Editing a minibinder against a transmembrane protein 106 N-terminal domain-containing protein

The surface this binder covers is mostly helical, with aliphatic and aromatic side chains lying among charged ones. It belongs to a transmembrane protein 106 N-terminal domain-containing protein from Catalimonadaceae, and the sequence shown may be one domain of that protein. All structures and outcomes described here are computed predictions, and none has been measured.

Target sequence: MIKKFGLFHLLILLATAGLAQEYADPNHRALMLKMEEGVSLMNQGDYASADFQFQQVLEEIGIVPAELCFYFGKNSYHLEKYKQSIDWLNKYIELKGTHGQFFDQATEYLRLSETDYLAQKRAQTTTSRPSETKKAQPKVVDCDTTPYVLCPVCQGNGVIVEQGSLGNAIYRTCPYSDEQGRMPCSNYKEYMKGNPIPLESED

Starting binder, 82 residues long: PDPDLWYYYQQFMASGKASDETEQLIRSLLEQWQAANPNLSERQRELIAEIQAIEAKDEELDDEEAYFKQADLFRLLLKMDT

The predicted pose of the binder on its target:
Amino acid sequence: MIKKFGLFHLLILLATAGLAQEYADPNHRALMLKMEEGVSLMNQGDYASADFQFQQVLEEIGIVPAELCFYFGKNSYHLEKYKQSIDWLNKYIELKGTHGQFFDQATEYLRLSETDYLAQKRAQTTTSRPSETKKAQPKVVDCDTTPYVLCPVCQGNGVIVEQGSLGNAIYRTCPYSDEQGRMPCSNYKEYMKGNPIPLESED
Amino acid sequence: PDPDLWYYYQQFMASGKASDETEQLIRSLLEQWQAANPNLSERQRELIAEIQAIEAKDEELDDEEAYFKQADLFRLLLKMDT
Repeated sequence: MIKKFGLFHLLILLATAGLAQEYADPNHRALMLKMEEGVSLMNQGDYASADFQFQQVLEEIGIVPAELCFYFGKNSYHLEKYKQSIDWLNKYIELKGTHGQFFDQATEYLRLSETDYLAQKRAQTTTSRPSETKKAQPKVVDCDTTPYVLCPVCQGNGVIVEQGSLGNAIYRTCPYSDEQGRMPCSNYKEYMKGNPIPLESED
Repeated sequence: PDPDLWYYYQQFMASGKASDETEQLIRSLLEQWQAANPNLSERQRELIAEIQAIEAKDEELDDEEAYFKQADLFRLLLKMDT
């Protein structure tokens, strides 16, 4: 009688330990360490290696930390990826507001990236076709000339906001857009019919 | 910052560019905000006037440059209200 109870209690304890391990997500911790490695590389001026680390985190992370938006945006400026820098720094400010740890730095890098983006755009214009009008939301799109459109779900942010169980804001990668907050044009046509199509996960 | 001012900033950023519609929206919202906040500092009033003075159709500024200038000034206004 006593021998069977001891073995049964041991199996229960092992099961509860397994559930506790599932609740603590080791992949999330590994992704946070990878982000911190990227920050160290960026601080050493190795912007290319930092970019690689940050992109790996962005590809796998389910909930994008606001700090990663700042780090990726800052590093993108140093790589002369000015549009990417602007987009991600704006995401940081949207997520954290004016009280965010990096607000002052984010606004400074925004000014720098915007200045250099406009200079880069002007250099392209001197060798390119006449300018096209930019609009907030396209009314009609030609998918032959516009393969991607601004995602109407995240409004171009690449992240969506959910309310956590503690009433806190939780930010997730938008399932309907790429990292740049753009939706495939074919998916947009279905969305306008009321049929939203999530992007498929890929290796 | 003031939740209304923060909401107005989010509406501005969602527009994605300076346009006549965006200028009308921002002008209306900032006028309403000024009316609701009679104790604004001189610098805050100057920033609001600067945002409102930027024209989307200025021949010396393209729409995107005007948008960036307005966004930068708006973020400064938000910080001062914090």

At the start, helix 4 of the binder makes most of the contact. Its F68 sits against target I86, E114, Y117 and L118, while E64 and E65 form salt bridges with target K121 and R122. Binder R75 lies along target T107 and L110, hydrogen-bonds to N90 and pairs with E114, which also has binder D72 nearby. Farther along, binder K79 meets target F103, and W6 of helix 1 rests on target I93, E94 and G97.

Each step edits the baseline, meaning the best design so far, and is compared with it.

Step 1 makes the edit K17Y, which is predicted to leave binding about the same. The lysine, in a binder loop, only grazes target K135, and the tyrosine finds no lasting partner, although the binder shifts on the target. An aromatic ring probably offers little without a surface to cover. The starting design remains the baseline.

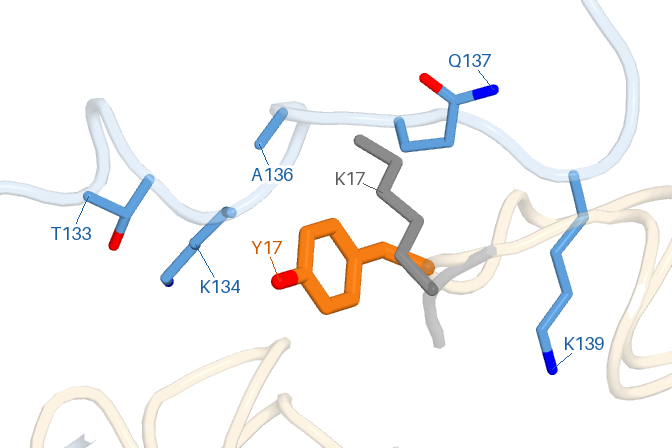
K17Y near target T133, K134, A136, Q137 and K139, with the old side chain in gray, the new one in orange and target residues in blue. Here and below, any dashes link polar atoms that lie close in one sampled model; the text counts only contacts that most of the models share.

In step 2, E23M is predicted to improve binding. Neither side chain at this helix 2 position keeps contact with the target, so the effect appears indirect. The binder settles differently: its L61 now touches target K121 and R122, its D62 pairs with R122, and its E64 loses the salt bridge to K121. The contacts do not reveal how methionine brings this about. E23M joins the baseline.

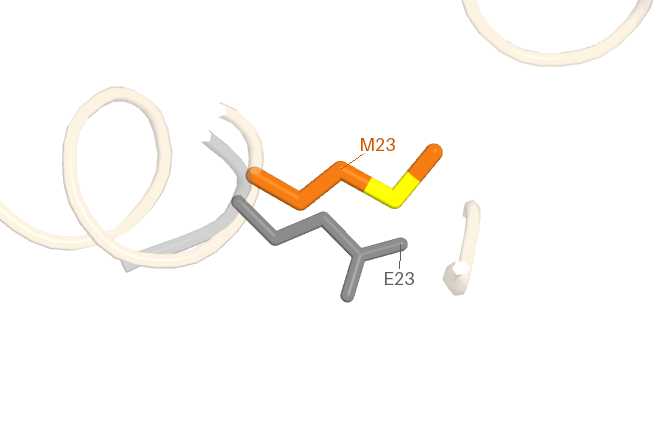
E23M, with no target residue close enough to draw.

Step 3 combines E55L/D72H and is predicted to strengthen binding. Position 55, in helix 3, has no steady contact before or after. In helix 4, D72 holds a negative charge close to target E114, whereas histidine is mostly neutral and lies against target R111. Relief of that repulsion is a plausible explanation, but the two edits are not tested separately. The binder also moves, restoring the bridge from its E64 to target K121, bringing its L78 onto target F103 and giving up the recent L61 and D62 contacts. Both edits are carried forward.

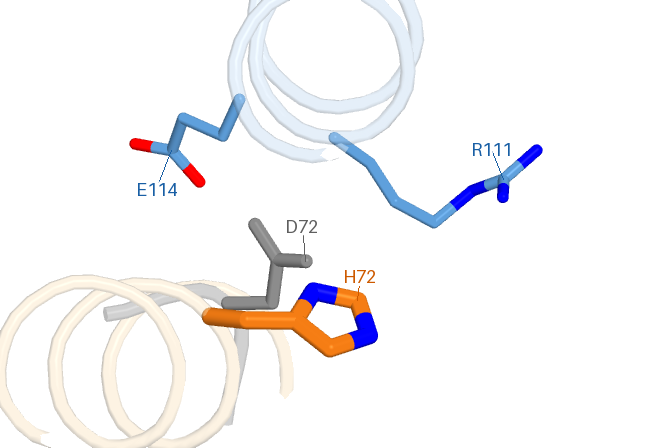
D72H beside target R111 and E114.

Step 4, A71Q/R75E, is predicted to weaken binding. Binder A71 only brushes target E114, and glutamine there gains a hydrogen bond to target N90. At position 75, glutamate still touches target T107 but loses arginine's contact with L110 and its salt bridge to E114. Reversing a charge beside an acidic partner may be the cost, though A71Q could contribute. New contacts from binder Y9 to target I93 and from binder K79 to target T107 do not compensate, and the pair is dropped.

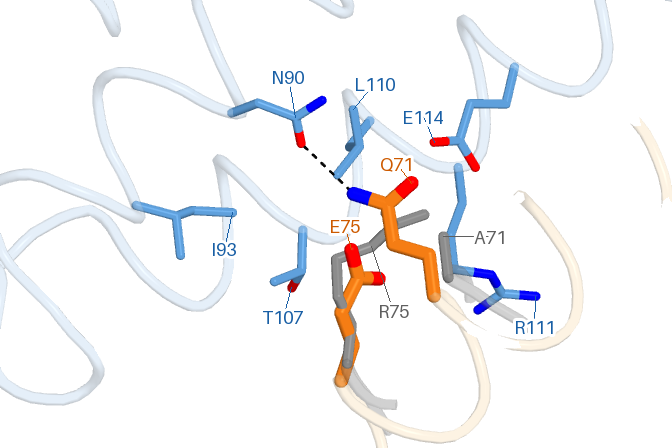
A71Q/R75E among target N90, I93, T107, L110, R111 and E114.

With F68K/K79I, step 5 is predicted to impair binding severely. In the baseline, F68 nestles against target I86, E114, Y117 and L118, and K79 leans on target F103. The variant cannot be placed reliably on the target, so its contacts are unknown. Exchanging a well-packed ring for a charge is the likelier cause, but this step alone cannot separate the edits. Neither is kept.

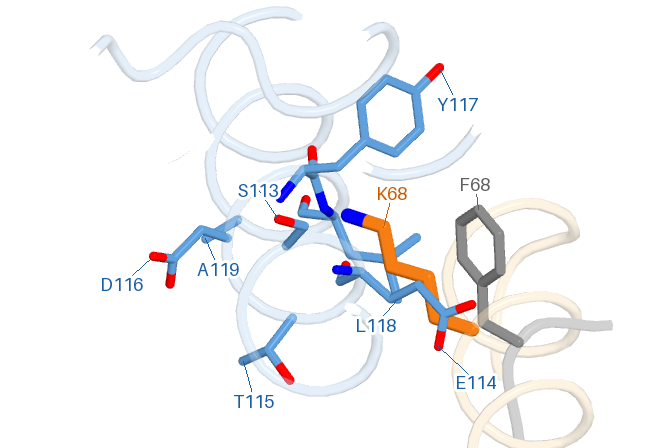
F68K laid onto the baseline pose, near target E114, Y117 and L118.

Step 6 tries F68K/R75W, which is predicted to weaken binding greatly. Again no trustworthy arrangement of the complex emerges. Besides losing the ring at 68, the binder trades the arginine that pairs with target E114 for a bulky side chain unable to form a salt bridge. The shared F68K draws suspicion, and the baseline stands.

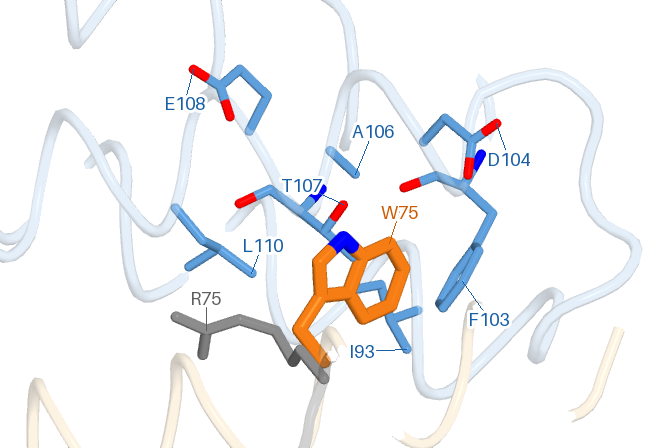
R75W laid onto the baseline pose, near target I93, F103, T107 and L110.

For P1Q/Q10K in step 7, predicted binding is essentially unchanged. Binder P1 has no steady contact in this baseline, while glutamine hydrogen-bonds to target T98 and H99. In helix 1, K10 rests on target E94, which Q10 hardly reaches. Meanwhile binder L78 leaves target F103. Polar contacts at a flexible chain end may gain little because water competes for the same groups. The edits are set aside.

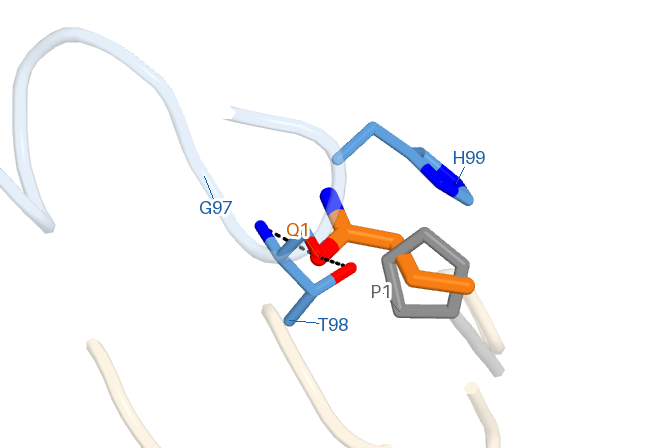
P1Q beside target G97, T98 and H99.

Step 8 introduces H72Q and is predicted to make little difference to binding. Glutamine only skims target R111, where histidine sits against it, and binder L78 again slips off target F103. Histidine's own packing therefore seems dispensable. If position 72 contributes to the gain in step 3, the reason is more likely the removal of an acid near target E114, which both residues achieve. H72 stays.

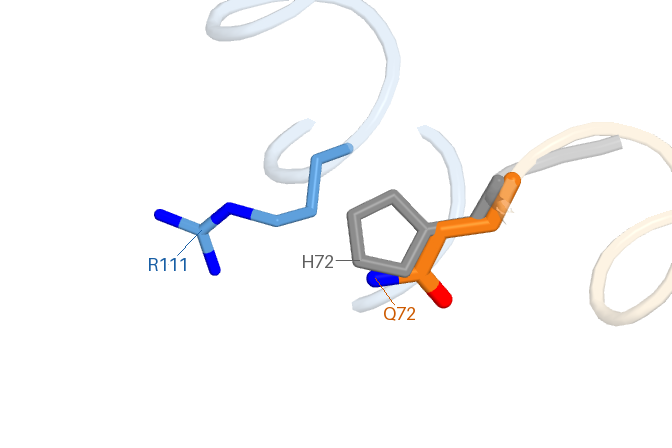
H72Q next to target R111.

In step 9, P1N is predicted neither to strengthen nor to weaken binding. Asparagine adds a hydrogen bond to target H99 where proline has no regular partner. As in step 7, a bond at the binder's tip seems to count for little, and the edit is not adopted.

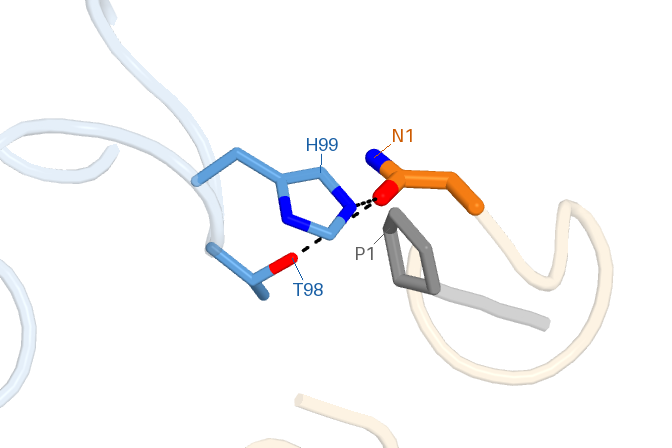
P1N near target T98 and H99.

Step 10 makes F68K alone, and it is predicted to impair binding sharply. The phenylalanine's contacts with target I86, E114, Y117 and L118 give way to a complex with no dependable placement. This edit is thus sufficient for a loss like those in steps 5 and 6, leaving the effects of K79I and R75W unresolved. The largely nonpolar patch probably needs a broad hydrophobic face, which a flexible, charged lysine cannot supply. F68 is retained.

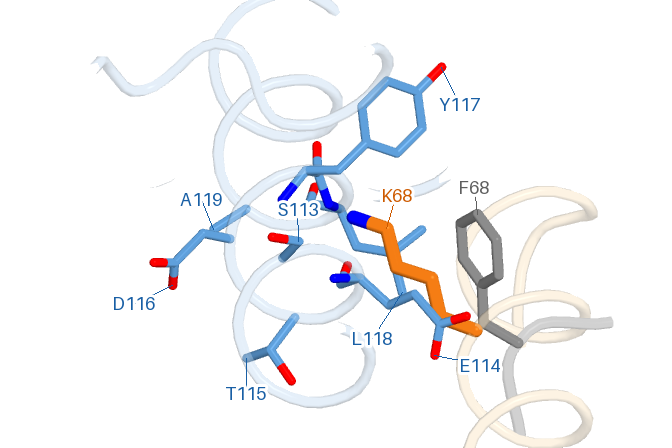
F68K laid onto the baseline pose, alongside target residues S113 through A119.

Step 11, D62N/E64P, is predicted to weaken binding by a wide margin. Binder E64 lies on target Y117, hydrogen-bonds to it and pairs with K121; proline instead meets target L118, V159 and Y171. Loop position 62, previously without a steady partner, makes a backbone hydrogen bond to target Y171. The binder shifts, picking up target S165, L166 and I170 while its F68 loses Y117 and its M13 loses N90. Proline may alter the start of helix 4 and unseat F68, though D62N cannot be excluded. Both are discarded.

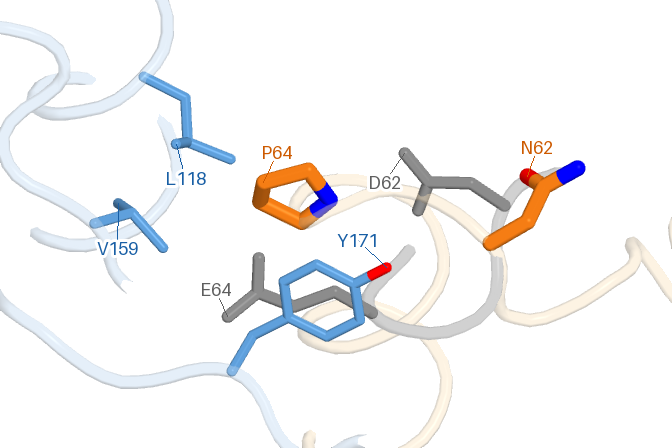
D62N/E64P with target L118, V159 and Y171.

A53E, in step 12, leaves predicted binding about where it is. This helix 3 position makes no lasting contact as alanine or glutamate, so the added charge presumably has nothing on the target to attract or repel. The baseline is unchanged.

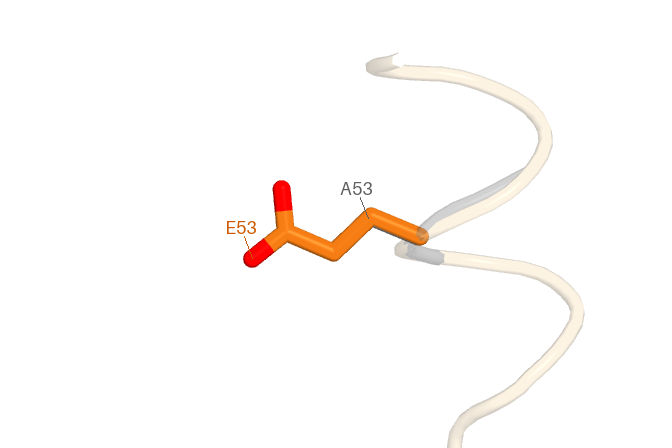
A53E, with no target residue within drawing distance.

Step 13 brings L40A, with no appreciable change in predicted binding. Neither the leucine nor the smaller alanine in this binder loop engages the target, which may be why trimming it is tolerated. L40 remains.

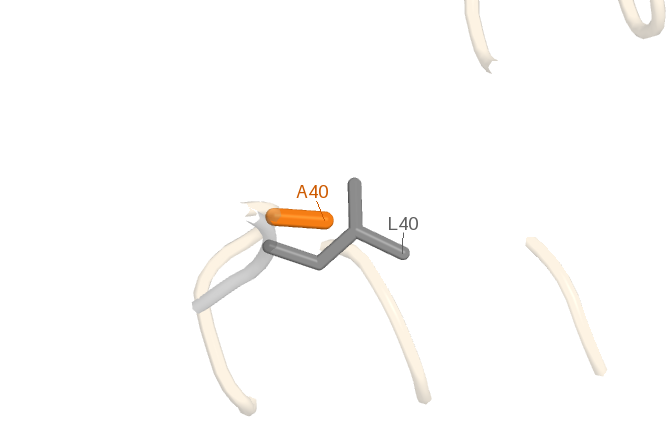
L40A, with no target residue near enough to show.

In step 14, F68Y/L78E is predicted to impair binding heavily. Yet the partners stay the same: target I86, E114, Y117 and L118 for position 68, and target T98 and F103 for position 78. The contacts alone therefore do not explain the loss. Both edits put polar groups near nonpolar surface, and stripping water from a hydroxyl or a carboxylate can be costly. Either or both could be responsible, and neither is carried forward.

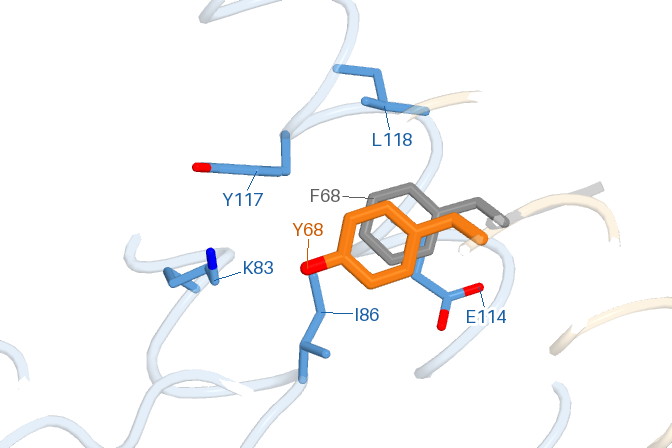
F68Y among target K83, I86, E114, Y117 and L118.

Step 15 pairs E64S/F68W and is predicted to weaken binding drastically. The short serine gives up glutamate's hold on target Y117 and K121 and scarcely reaches L118. Tryptophan keeps target E114 and L118 but exchanges I86 and Y117 for V159, as the binder moves and its M13 leaves target N90. The larger ring may fit this patch poorly, although its effect is entangled with that of E64S. The baseline holds.

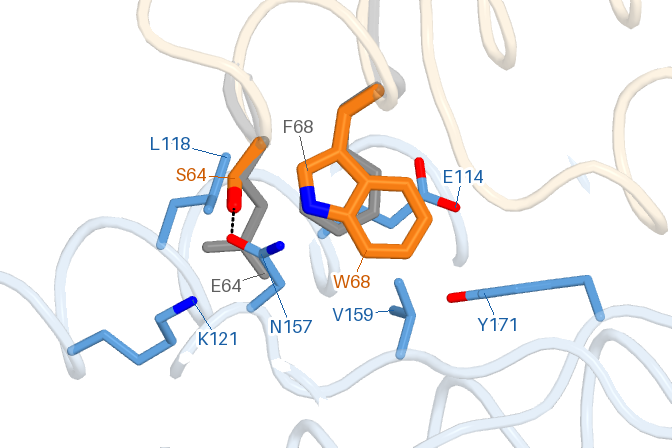
E64S/F68W with target E114, L118, K121, N157, V159 and Y171.

Step 16, Y9N/E64M, is predicted to keep binding roughly level. Binder Y9 lightly touches target N90 and I93, and asparagine makes no steady contact. Methionine loses the hydrogen bond and salt bridge of E64 but lies against target Y117 and L118. The binder shifts, and its L78 parts from target F103. The charge at 64 thus seems optional, perhaps provided a long side chain still covers Y117, which neither proline nor serine does. These edits are not kept.

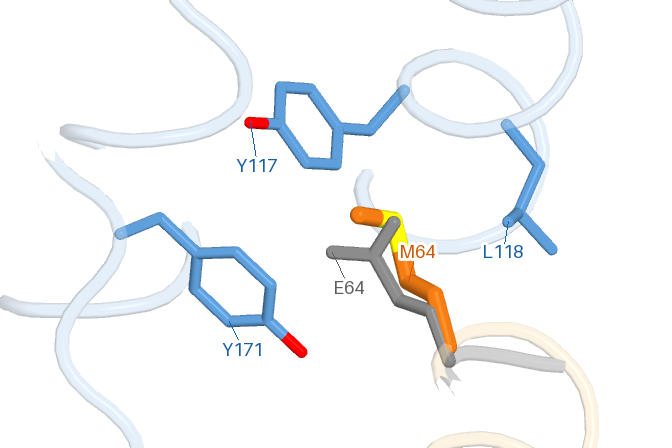
E64M beside target Y117, L118 and Y171.

With P1Q/S41T in step 17, predicted binding hardly moves. Neither loop position holds on to the target before or after. The hydrogen bonds that Q1 makes in step 7 do not recur, suggesting that they are not a stable feature of the interface. The baseline stays as it is.

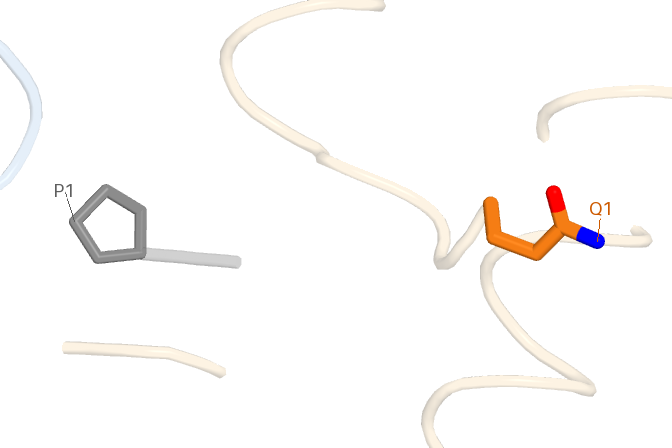
P1Q, with no target residue close enough to appear.

Step 18 applies S41T by itself and is predicted to have no clear effect on binding. Threonine adds a methyl group to a loop position that has no steady target contact in either form. Binder L78 loses target F103, once more without evident cost, and the edit is left out.

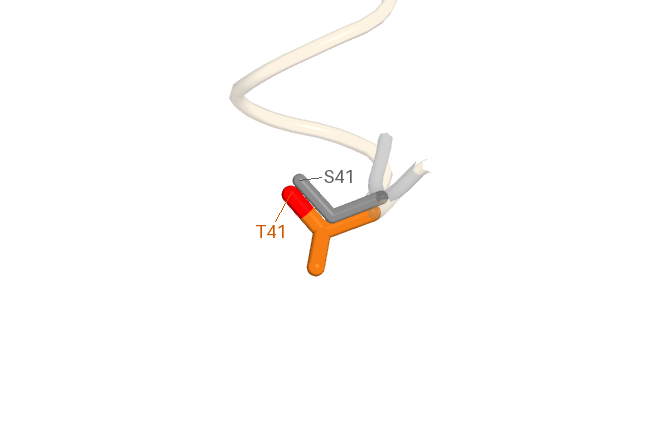
S41T, with no target residue in drawing range.

The best design overall is the baseline set in step 3. It carries E23M/E55L/D72H, is predicted to bind better than the starting design, and has a confidently modelled interface.

Final binder: PDPDLWYYYQQFMASGKASDETMQLIRSLLEQWQAANPNLSERQRELIAEIQAILAKDEELDDEEAYFKQAHLFRLLLKMDT

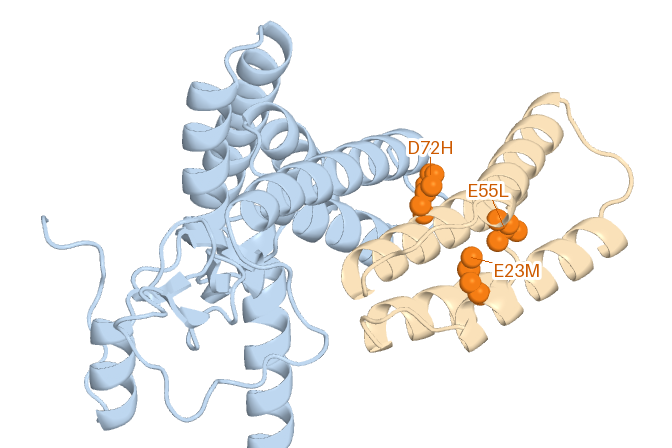
The whole final complex, with the target in pale blue, the binder in pale orange and the side chains changed by E23M/E55L/D72H as orange spheres.

The predictions favor a binder that presents helix 4 to this target, with phenylalanine at 68 against target I86, E114, Y117 and L118. Lysine there is the clearest thing to avoid. Tyrosine and tryptophan appear only in pairs predicted to weaken binding greatly, so neither has support as a substitute.

Near target E114, the favored arrangement is arginine at binder position 75 and a neutral residue, histidine or glutamine, at 72. Designs with an acid at either position fare less well, although each comparison includes another edit. Position 64 appears to suit a long side chain that reaches target Y117, either glutamate or methionine, while proline and serine there warrant caution, as does glutamate at 78.

The favored design also keeps binder E65 on target L118 and R122, W6 on target I93, G97 and T98, M13 on target N90, and R43 paired with target D104, though no step tests these residues. Binder L78, K79 and T82 gather around target F103. Away from the interface, methionine at 23 is predicted to help indirectly, and leucine at 55 is retained with its contribution unknown. Extra hydrogen bonds at the binder's N terminus bring no predicted gain, so the priority is to preserve the hydrophobic fit of F68 and keep the charges around it compatible with the target.